# Side Chains at an Antibody Interface: A Walk-Through on an Endonuclease Domain

The target is an endonuclease domain-containing protein from *Flaviaesturariibacter amylovorans*.

Target sequence: MEQNLEFYHYQQALSGNYAVLKQYAQRMRAAPTPAEALLWGYLRGSRQQGLHFRRQHVMYGYIVDFICLTRWLIVELDGGIHNRPDQQAWDAQRTLKLEAKGYQVLRYPNEAVFAAPWKVTTEIVAAALARPHRPLKGDQP

Starting antibody Fv, VH and VL: VH: EVQLQQSGAELVKPGASVKLSCTASGFNFRIFFMHWVKQRPEQGLEWIGRILPIVGLTKYDPKFQGKATITADTSSNSAYLQLSSLTSEDTAVYYCSRSGFSGFALYWGQGTLVTVSA VL: DIQMTQSPSSLSASLGGKVTITCKASQDISNDLAWYQHKPGKGPRLLIHYASRLQPGIPSRFSGSGSGRDYSFSISNLEPEDIATYYCLQNYDGSTFGGGTKLEIK

Folding the sequences together gives this model.
């Protein structure tokens, strides 16, 4: 209950304010979690078959962990070993909203990234390459 | 360029312990697995274990549980292998290695000879 | 733990010939397998990863195949520098080397 309320206050404080969200995203990029740093090491610099990923990207009032914009793919790392029901509900609603915008959302627990980041990366690349290519300029679908 | 510099040869007595080092440069030490491998001419190569420095997560071959302890120090970009209760079976060359993006050991140090002799 | 059975333990072959080495895993390892060349006084050299993918800079006369539990490695057009011991390595759960194959060229 209280942690869910803290999460709501965080989202409410950042919702509708791109400048604040962008500042938080910059701080998160400067101080990544260990799992974020590890996965970013595999994804950055277009080193996965030329796919370009961004991290801590602000979109639709959210900050997403990783995104390949040209392939409509979002990747989220779930912190913490214990997912609470309220956190799971919020994550599910967030996923539905992002999917309604045309994105596929993949989720990985931190433990999977630590155990075999090359396997996680292989799955991410396969999912990205299965997605339709997004025009770099012009209207979104 | 990726470089792995291992500590020098060791001559040690049975029952003692030894700690070998592997100092890394040319890459982000925190995010790559560091492996230790034992090489004896007649027994071939044996994987001892690995460490992921960013979180200190280790995994060992069961044969080396209780024999080997792998640690890392991200401030010095160094991985360590400690071998305890040494016997003649521990006489070998020990390699450190960094994984590639495939997860397989790709870059190797020069090896450290450990000789256990009474 | 996963055991790797490598065959044969030694081989002798002629220059320009072809040899094949096999590794069998105690369980399905989903192609998470590599082949290494090891020469005395040097660290092992990664030749092939993910069962069949040639490492950059490795000649195409080296090849790998297989899936599940059963994997093969071949060297064609044998050259004198191919004298070495060859190992498979699984990376599916921890890592395990095969017993090795000592290659001699007669």
């Amino acid at each position: 209950m209280e942690q869910n309320l803290e999460f709501y206050h965080y989202q409410q404080a950042l919702s509708g304010n791109y400048a604040v969200l962008k500042q938080y995203a910059q701080r998160m990029r400067a101080a990544p979690t260990p799992a974020e740093a590890l996965l970013w090491g595999y994804l950055r610099g277009s080193r996965q078959q030329g796919l370009h990923f961004r991290r801590q990207h602000v979109m639709y009032g959210y900050i997403v962990d990783f995104i390949c914009l040209t392939r409509w793919l979002i990747v989220e790392l779930d912190g913490g070993i214990h997912n609470r029901p309220d956190q799971q509900a919020w994550d599910a609603q967030r996923t539905l909203k992002l999917e309604a915008k045309g994105y596929q959302v993949l989720r990985y627990p931190n433990e999977a990234v630590f155990a075999a980041p090359w396997k996680v990366t292989t799955e991410i690349v396969a999912a990205a390459l299965a997605r339709p290519h997004r025009p770099l300029k012009g209207d979104q679908p | 360029e990726v470089q792995l510099q291992q500590s020098g040869a060791e001559l040690v007595k049975p029952g003692a312990s030894v700690k070998l080092s592997c100092t890394a440069s040319g890459f982000n030490f925190r995010i790559f697995f560091m492996h230790w491998v034992k090489q004896r001419p007649e027994q071939g190569l044996e994987w001892i274990g690995r460490i992921l420095p960013i979180v200190g997560l280790t995994k060992y071959d069961p044969k080396f549980q209780g024999k080997a302890t792998i640690t890392a120090d991200t401030s010095s970009n160094s991985a360590y292998l400690q071998l305890s209760s040494l016997t003649s079976e521990d006489t070998a060359v020990y390699y450190c290695s960094r994984s590639g993006f495939s997860g397989f050991a790709l870059y190797w140090g020069q090896g450290t000879l450990v000789t256990v002799s009474a | 733990d996963i055991q790797m059975t490598q065959s044969p333990s030694s081989l002798s072959a002629s220059l320009g010939g072809k040899v094949t080495i096999t590794c069998k895993a105690s369980q399905d390892i989903s192609n998470d397998l590599a082949w290494y060349q090891h020469k005395p006084g040097k660290g092992p050299r990664l030749l092939i990863h993910y069962a069949s993918r040639l490492q950059p800079g490795i000649p195409s006369r080296f090849s790998g195949s297989g899936s599940g539990r059963d994997y093969s490695f071949s060297i064609s057009n044998l050259e004198p520098e191919d004298i070495a011991t060859y190992y498979c390595l699984q990376n599916y759960d921890g890592s395990t080397f095969g017993g090795g194959t000592k290659l001699e060229i007669k």

All structures here are computed models, and the effects of the mutations were likewise calculated from modelled interfaces, not measured by experiment. Residues are numbered sequentially along each chain.

## CDR-H3 and CDR-L3 near Trp118

The first candidate was built on the starting design, which served as the template, meaning the best design so far. It carried two mutations, VH Ser102→Val in CDR-H3 and VL Asn91→Leu in CDR-L3. In the template, both polar residues made only light contact with target Trp118. When binding to the target was assessed, this candidate was predicted to bind far less strongly than the template. The modelling gave no reliable placement for the new side chains, so the contacts do not explain the loss. The template stayed as it was.

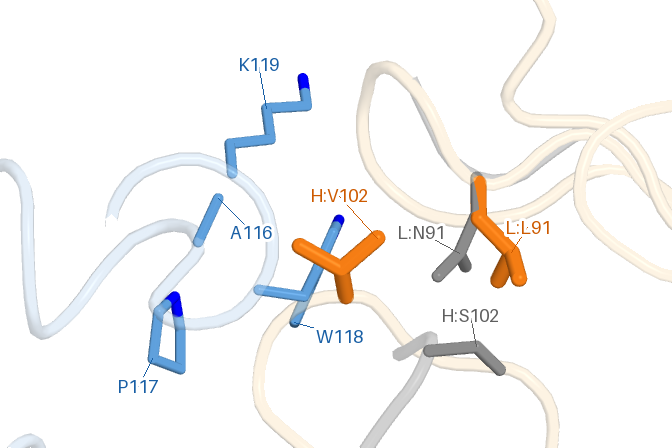
VH Ser102→Val and VL Asn91→Leu, laid onto the template's pose near target Ala116, Pro117, Trp118 and Lys119, with old side chains gray, new ones orange and target residues blue. Throughout, dashed lines are the polar contacts of just the one model drawn; the text goes by what most predictions agree on, which may be fewer bonds.

## CDR-H1 and CDR-H2 against the helices

Another candidate combined VH Leu52→Phe and VH Ile54→Phe, both in CDR-H2. Leu52 had packed against target Leu38 and Phe114, and Ile54 against target Pro34. Introducing the two Phe residues sharply decreased the predicted affinity for the target. Their positions could not be modelled with confidence. Phe is bulkier than Leu or Ile, so the likely problem was size, though the pair cannot be separated. The template was kept.

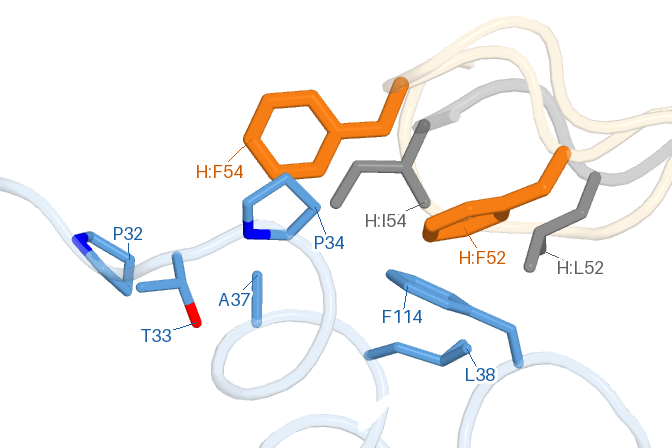
VH Leu52→Phe and VH Ile54→Phe beside target Pro34, Leu38 and Phe114.

The following candidate paired VH Phe33→His in CDR-H1 with VH Val55→Ile in CDR-H2. Phe33 had packed on target Pro117 and Trp118, while Val55 had covered target Pro34 and Phe114. Scored against the template, the candidate was judged the better predicted binder. Both new residues kept the same target partners as the old ones. His retains an aromatic ring but is more polar than Phe, and Ile is slightly larger than Val; either change may have helped. This candidate became the new template.

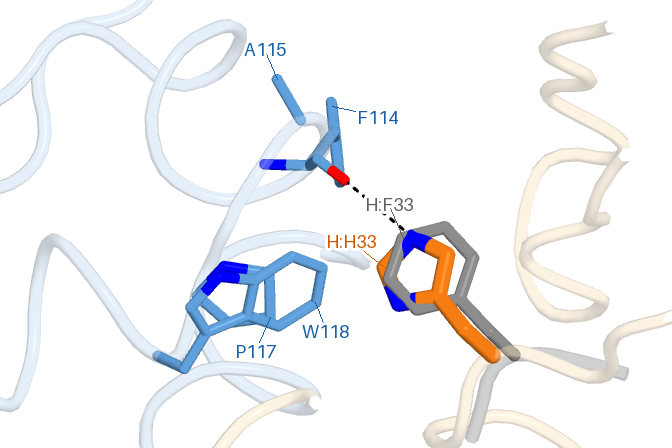
VH Phe33→His beside target Phe114, Ala115, Pro117 and Trp118.

## Light-chain loops and CDR-H2

Four mutations came together in the next candidate: VH Ser99→Ala and VH Leu106→Asp in CDR-H3, VL Asn31→Asp in CDR-L1, and VL Tyr92→Arg in CDR-L3. Only Tyr92 had a steady contact with the target, a hydrogen bond from its backbone to target Lys119. Binding was assessed, and the candidate was predicted to bind more strongly than the template. Arg92 kept the backbone hydrogen bond, but its positive side chain sat close to the equally positive Lys119, which would not be expected to help. The other three still made no steady contact. The contacts therefore do not explain the gain, and no single mutation can be credited. All four were carried forward.

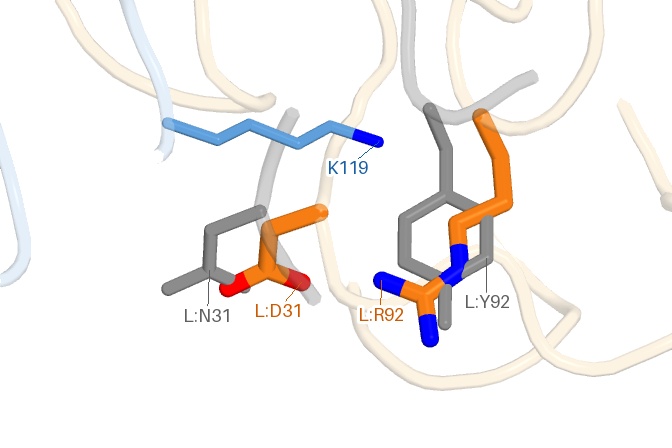
VL Tyr92→Arg and VL Asn31→Asp near target Lys119.

VH Ile55→Val was then tried with VL Arg53→Thr in CDR-L2. Ile55 packed on target Pro34 and Phe114, whereas Arg53 had no steady contact with the target. Introducing these mutations left the predicted affinity about the same. Val55 touched the same two target residues, and Thr53, like Arg53, made no steady contact. Val and Ile are both greasy and similar in size, which probably made them interchangeable here. The template, with Ile55 and Arg53, was retained.

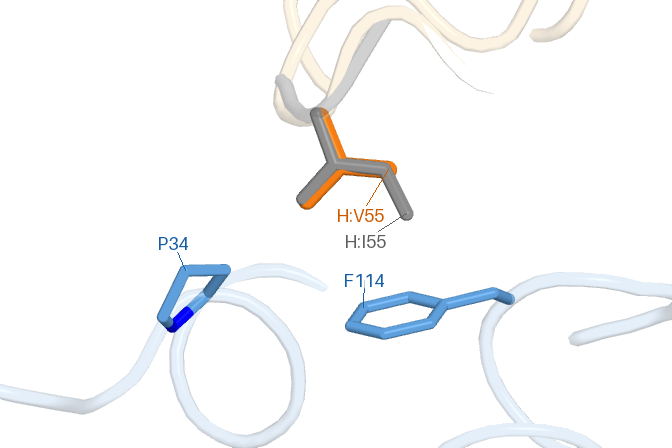
VH Ile55→Val against target Pro34 and Phe114.

A further candidate carried VH Leu52→Asp and, in CDR-H3, VH Gly103→Phe. Leu52 still packed on target Leu38 and Phe114; Gly103 only grazed target Trp118. Scored against the template, the candidate was judged much worse in predicted binding. It had no dependable modelled pose. A charged Asp is a poor match for the greasy Leu38 and Phe114, a plausible cause, but the bulky Phe103 could also have contributed. Neither mutation was kept.

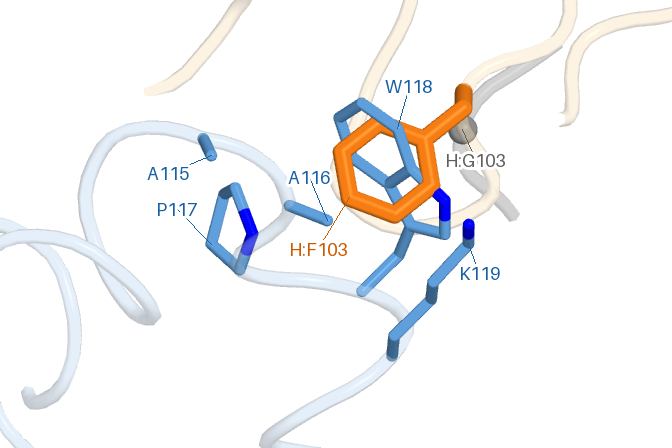
VH Gly103→Phe, laid onto the template's pose near target Pro117, Trp118 and Lys119.

The next set was VH Ile55→Asn, VH Leu57→Thr, VH Gly103→Thr and VL Asn91→Gly. In the template, Ile55 packed on target Pro34 and Phe114, and Leu57 lightly touched Phe114. Gly103 made slight contact with target Trp118, as did Asn91, which also brushed Lys119. This candidate was predicted to bind the target far less strongly than the template. Its contacts could not be modelled reliably. Asn and Thr are more polar than the Ile and Leu they replaced, which may have weakened the greasy contact with the target, but four changes at once leave the blame shared. The template did not change.

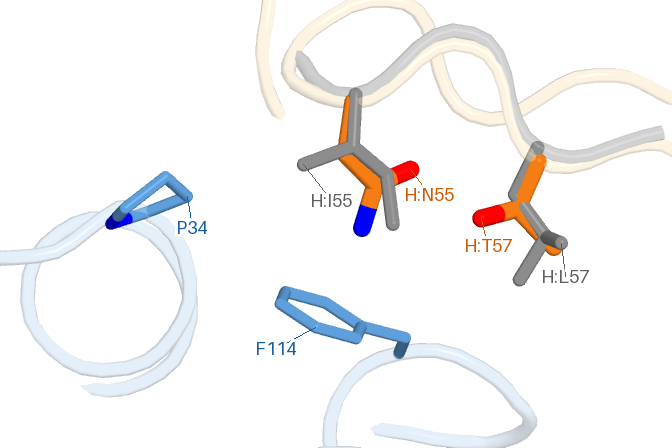
VH Ile55→Asn and VH Leu57→Thr, laid onto the template's pose near target Pro34 and Phe114.

VH Ile54→Gly and VL Tyr50→Asn made up another candidate. Ile54 packed on target Pro34, and Tyr50, in CDR-L2, lightly touched target Trp118 and Thr122. Introducing the pair decreased the predicted affinity for the target. Neither new residue made a steady contact, and VH His33 also lost its packing on target Pro117. Gly has no side chain to cover Pro34, which probably contributed. The earlier residues remained in the template.

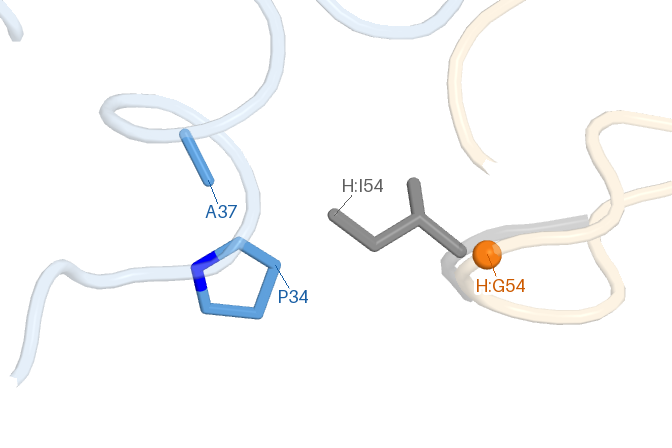
VH Ile54→Gly near target Pro34 and Ala37.

## CDR-H3 at Tyr42 and Arg47

This candidate changed two CDR-H3 positions, VH Phe101→Tyr and VH Gly103→Val. Phe101 packed on target Tyr42 and Arg47, and Gly103 sat in slight contact with target Trp118. Scored against the template, the candidate was judged far worse in predicted binding. No trustworthy pose was available to show why. Tyr adds a polar hydroxyl to the ring, and Val adds bulk where Gly had none; either could have been responsible. The template was left alone.

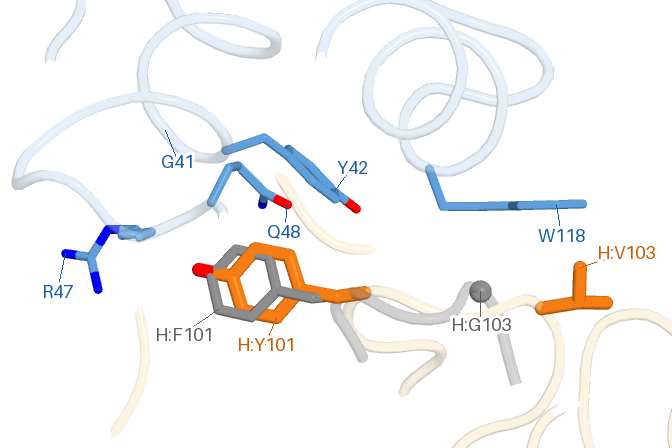
VH Phe101→Tyr and VH Gly103→Val near target Tyr42, Arg47 and Trp118.

Four heavy-chain mutations followed: VH Ile31→Trp, VH Arg50→Ala, VH Phe101→Asp and VH Gly103→Tyr. Ile31 packed on target Leu38 and Gly41, and Phe101 on target Tyr42 and Arg47. Arg50 and Gly103 made only light contact, with target Ala115 and Trp118 respectively. The candidate was predicted to bind far less strongly than the template, and its new contacts could not be placed with confidence. Asp101 is opposite in charge to target Arg47, but it lacks the aromatic ring that had packed there, which may have cost more than the charge could repay. None of the four was carried forward.

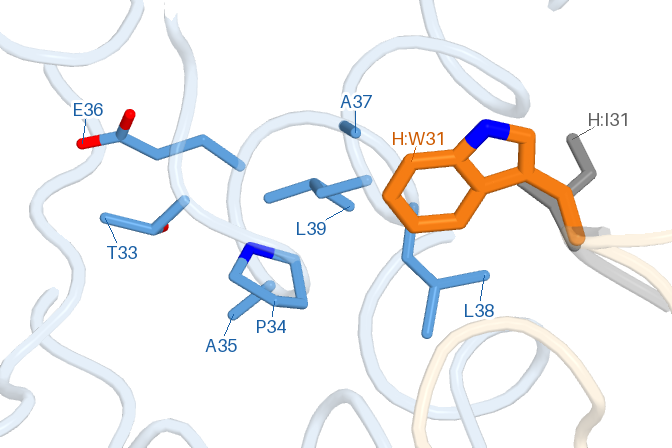
VH Ile31→Trp, laid onto the template's pose near target Pro34, Ala37 and Leu38.

## The light chain at Trp118 and Lys119

Here the mutations were VL Asp32→Trp in CDR-L1 and VL Asn91→Ile in CDR-L3. Asp32 formed a salt bridge with target Lys119, while Asn91 lightly touched target Trp118 and Lys119. Introducing the pair increased the predicted affinity for the target. Trp32 gave up the salt bridge but packed on target Trp118, Lys119 and Thr122, and Ile91 packed on Trp118. The larger greasy surface offered to Trp118 probably outweighed the lost charge pairing, although the two mutations were not separated. Both entered the template.

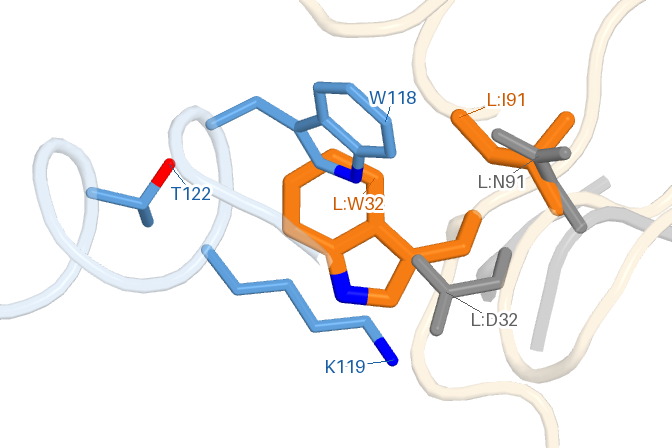
VL Asp32→Trp and VL Asn91→Ile against target Trp118, Lys119 and Thr122.

Another candidate brought together VH Ile55→Leu, VH Phe101→His, VL Trp32→Asp and VL Ile91→Asp. Ile55 packed on target Pro34 and Phe114, Phe101 on target Tyr42 and Arg47, and the two light-chain residues on target Trp118, with Trp32 also covering Lys119 and Thr122. Scored against the template, the candidate was judged a far worse predicted binder. It lacked a reliable pose. Replacing two greasy light-chain residues with acidic ones probably cost packing on Trp118, but the heavy-chain mutations may have added to the loss. The template was unchanged.

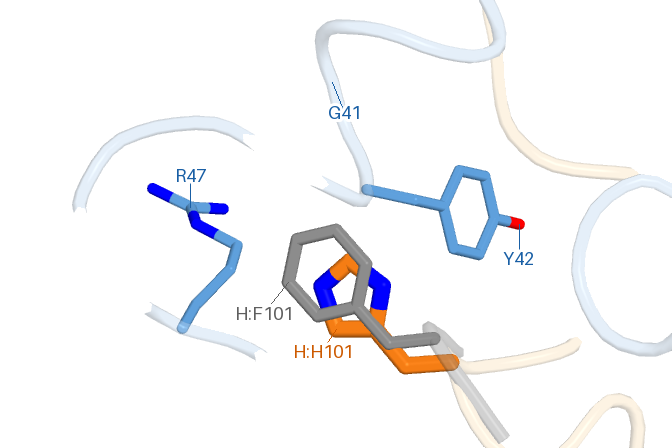
VH Phe101→His near target Gly41, Tyr42 and Arg47.

## The heavy-chain loops together

The next candidate combined VH Phe32→Ala, VH Ile55→Gly, VH Ala99→Ile and VH Ser102→Tyr. Ile55 packed on target Pro34 and Phe114. The other three made only light contacts, Phe32 with target Tyr42, and Ala99 and Ser102 with target Trp118. The candidate was predicted to bind less strongly than the template. It did gain contacts: Ile99 packed on Trp118, and Tyr102 packed on target Gln48 and hydrogen-bonded to the backbone of target Arg47. But Ala32 and Gly55 had no steady contact, VH Arg50 lost its hydrogen bond to the backbone of Ala115, and VL Ile91 lost its packing on Trp118. The new contacts apparently did not repay those losses. The template stood.

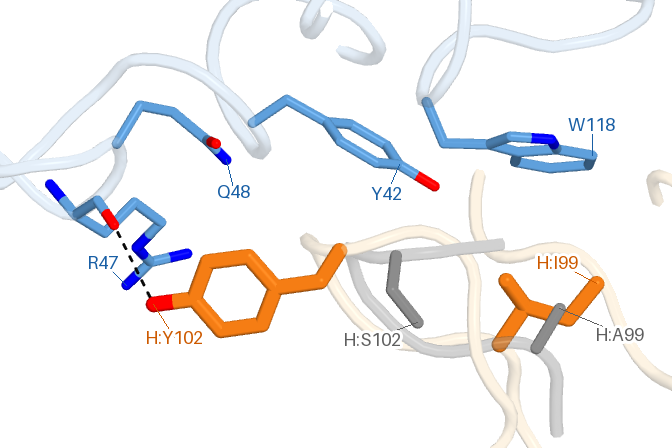
VH Ser102→Tyr and VH Ala99→Ile near target Arg47, Gln48 and Trp118.

VH Phe32→Tyr was also tried alongside VH Leu52→Phe. Phe32 lightly touched target Tyr42, and Leu52 packed on target Leu38 and Phe114. Introducing these mutations greatly decreased the predicted affinity. Phe52 still packed on Leu38 and Phe114, yet Tyr32 had no steady contact and VH Ile55 lost its packing on Pro34. The bulk of Phe52 may have disturbed its surroundings, but Tyr32 cannot be ruled out. Neither was adopted.

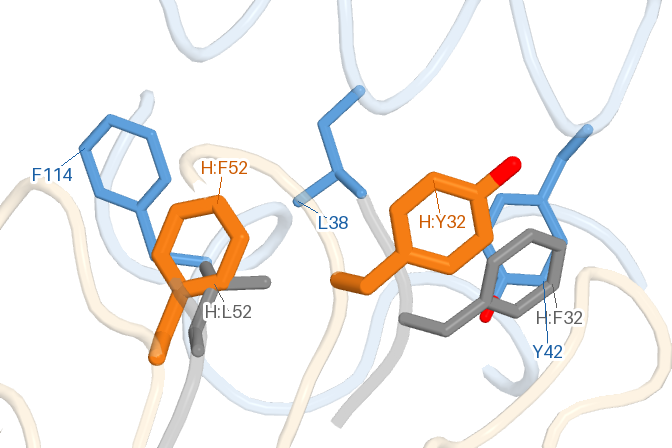
VH Leu52→Phe and VH Phe32→Tyr near target Leu38, Tyr42 and Phe114.

The pair VH Leu52→Ile and VH Ile54→Ser returned to CDR-H2. Leu52 packed on target Leu38 and Phe114, and Ile54 on target Pro34. Scored against the template, this candidate was judged much worse in predicted binding. Ile52 kept Phe114 but lost Leu38, and Ser54 only brushed Phe114. VH His33, Arg50 and Ile55 also lost contacts, with Pro117, the Ala115 backbone and Pro34 respectively. Ser is smaller and more polar than Ile, which probably left Pro34 poorly covered. The template was retained.

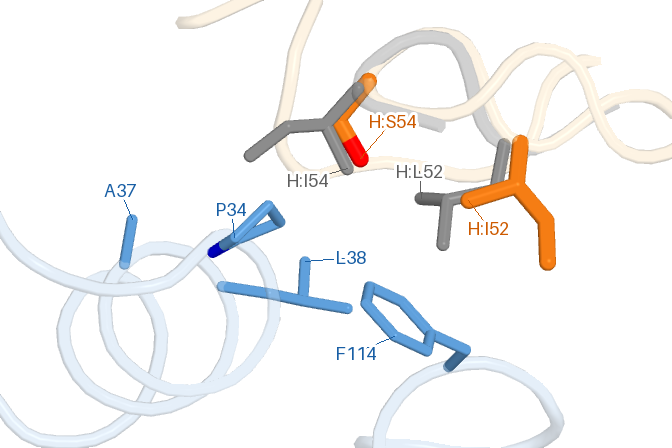
VH Leu52→Ile and VH Ile54→Ser near target Pro34, Leu38 and Phe114.

The overall best was therefore the template that had gained VL Trp32 and Ile91, and it was predicted to bind far more strongly than the starting design.

Final design, VH and VL: VH: EVQLQQSGAELVKPGASVKLSCTASGFNFRIFHMHWVKQRPEQGLEWIGRILPIIGLTKYDPKFQGKATITADTSSNSAYLQLSSLTSEDTAVYYCSRAGFSGFADYWGQGTLVTVSA VL: DIQMTQSPSSLSASLGGKVTITCKASQDISDWLAWYQHKPGKGPRLLIHYASRLQPGIPSRFSGSGSGRDYSFSISNLEPEDIATYYCLQIRDGSTFGGGTKLEIK

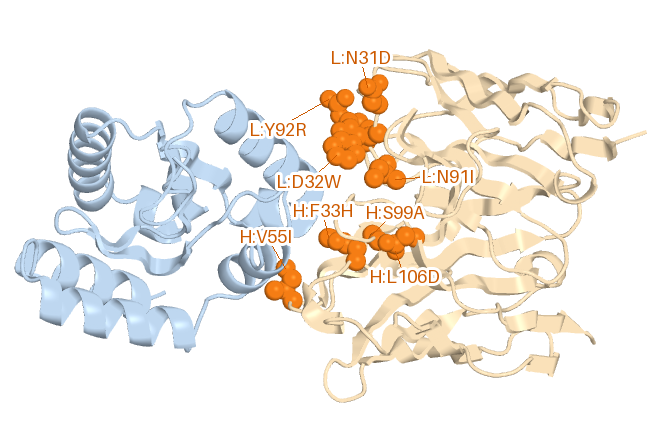
The whole final complex, with the target pale blue, the binder pale orange and the side chains that differ from the start shown as orange spheres.

## What this target wants from a binder

The predictions favor a greasy CDR-H2 against target Pro34, Leu38 and Phe114. At VH 52, Leu is the choice to keep: Phe, Asp and Ile all appeared in much weaker candidates, though never alone. At VH 54, Ile is favored over Phe, Gly and Ser, with the same caution. VH 55 seems to accept Val or Ile, while Asn, Gly and Leu appeared only in weaker combinations.

Beside this patch, the predictions favor an aromatic residue at VH 33, where His replaced Phe in a better candidate, and Phe at VH 101 against target Tyr42 and Arg47. Tyr, Asp and His at 101 all came with large predicted losses, again alongside other mutations. Gly103 is best left alone, since every candidate that replaced it fared far worse.

On the light chain, Trp32 and Ile91 together are favored for packing on target Trp118. Greasiness alone is not a rule at 91, because Leu fared badly there in an earlier background alongside another mutation. The backbone of residue 92 can hydrogen-bond to target Lys119 with either Tyr or Arg in place, so that contact does not depend on the side chain.

What to avoid, on these predictions, is polar or charged residues in the greasy CDR-H2 patch, extra bulk at VH 52 and 54, and trading established packing for new contacts elsewhere.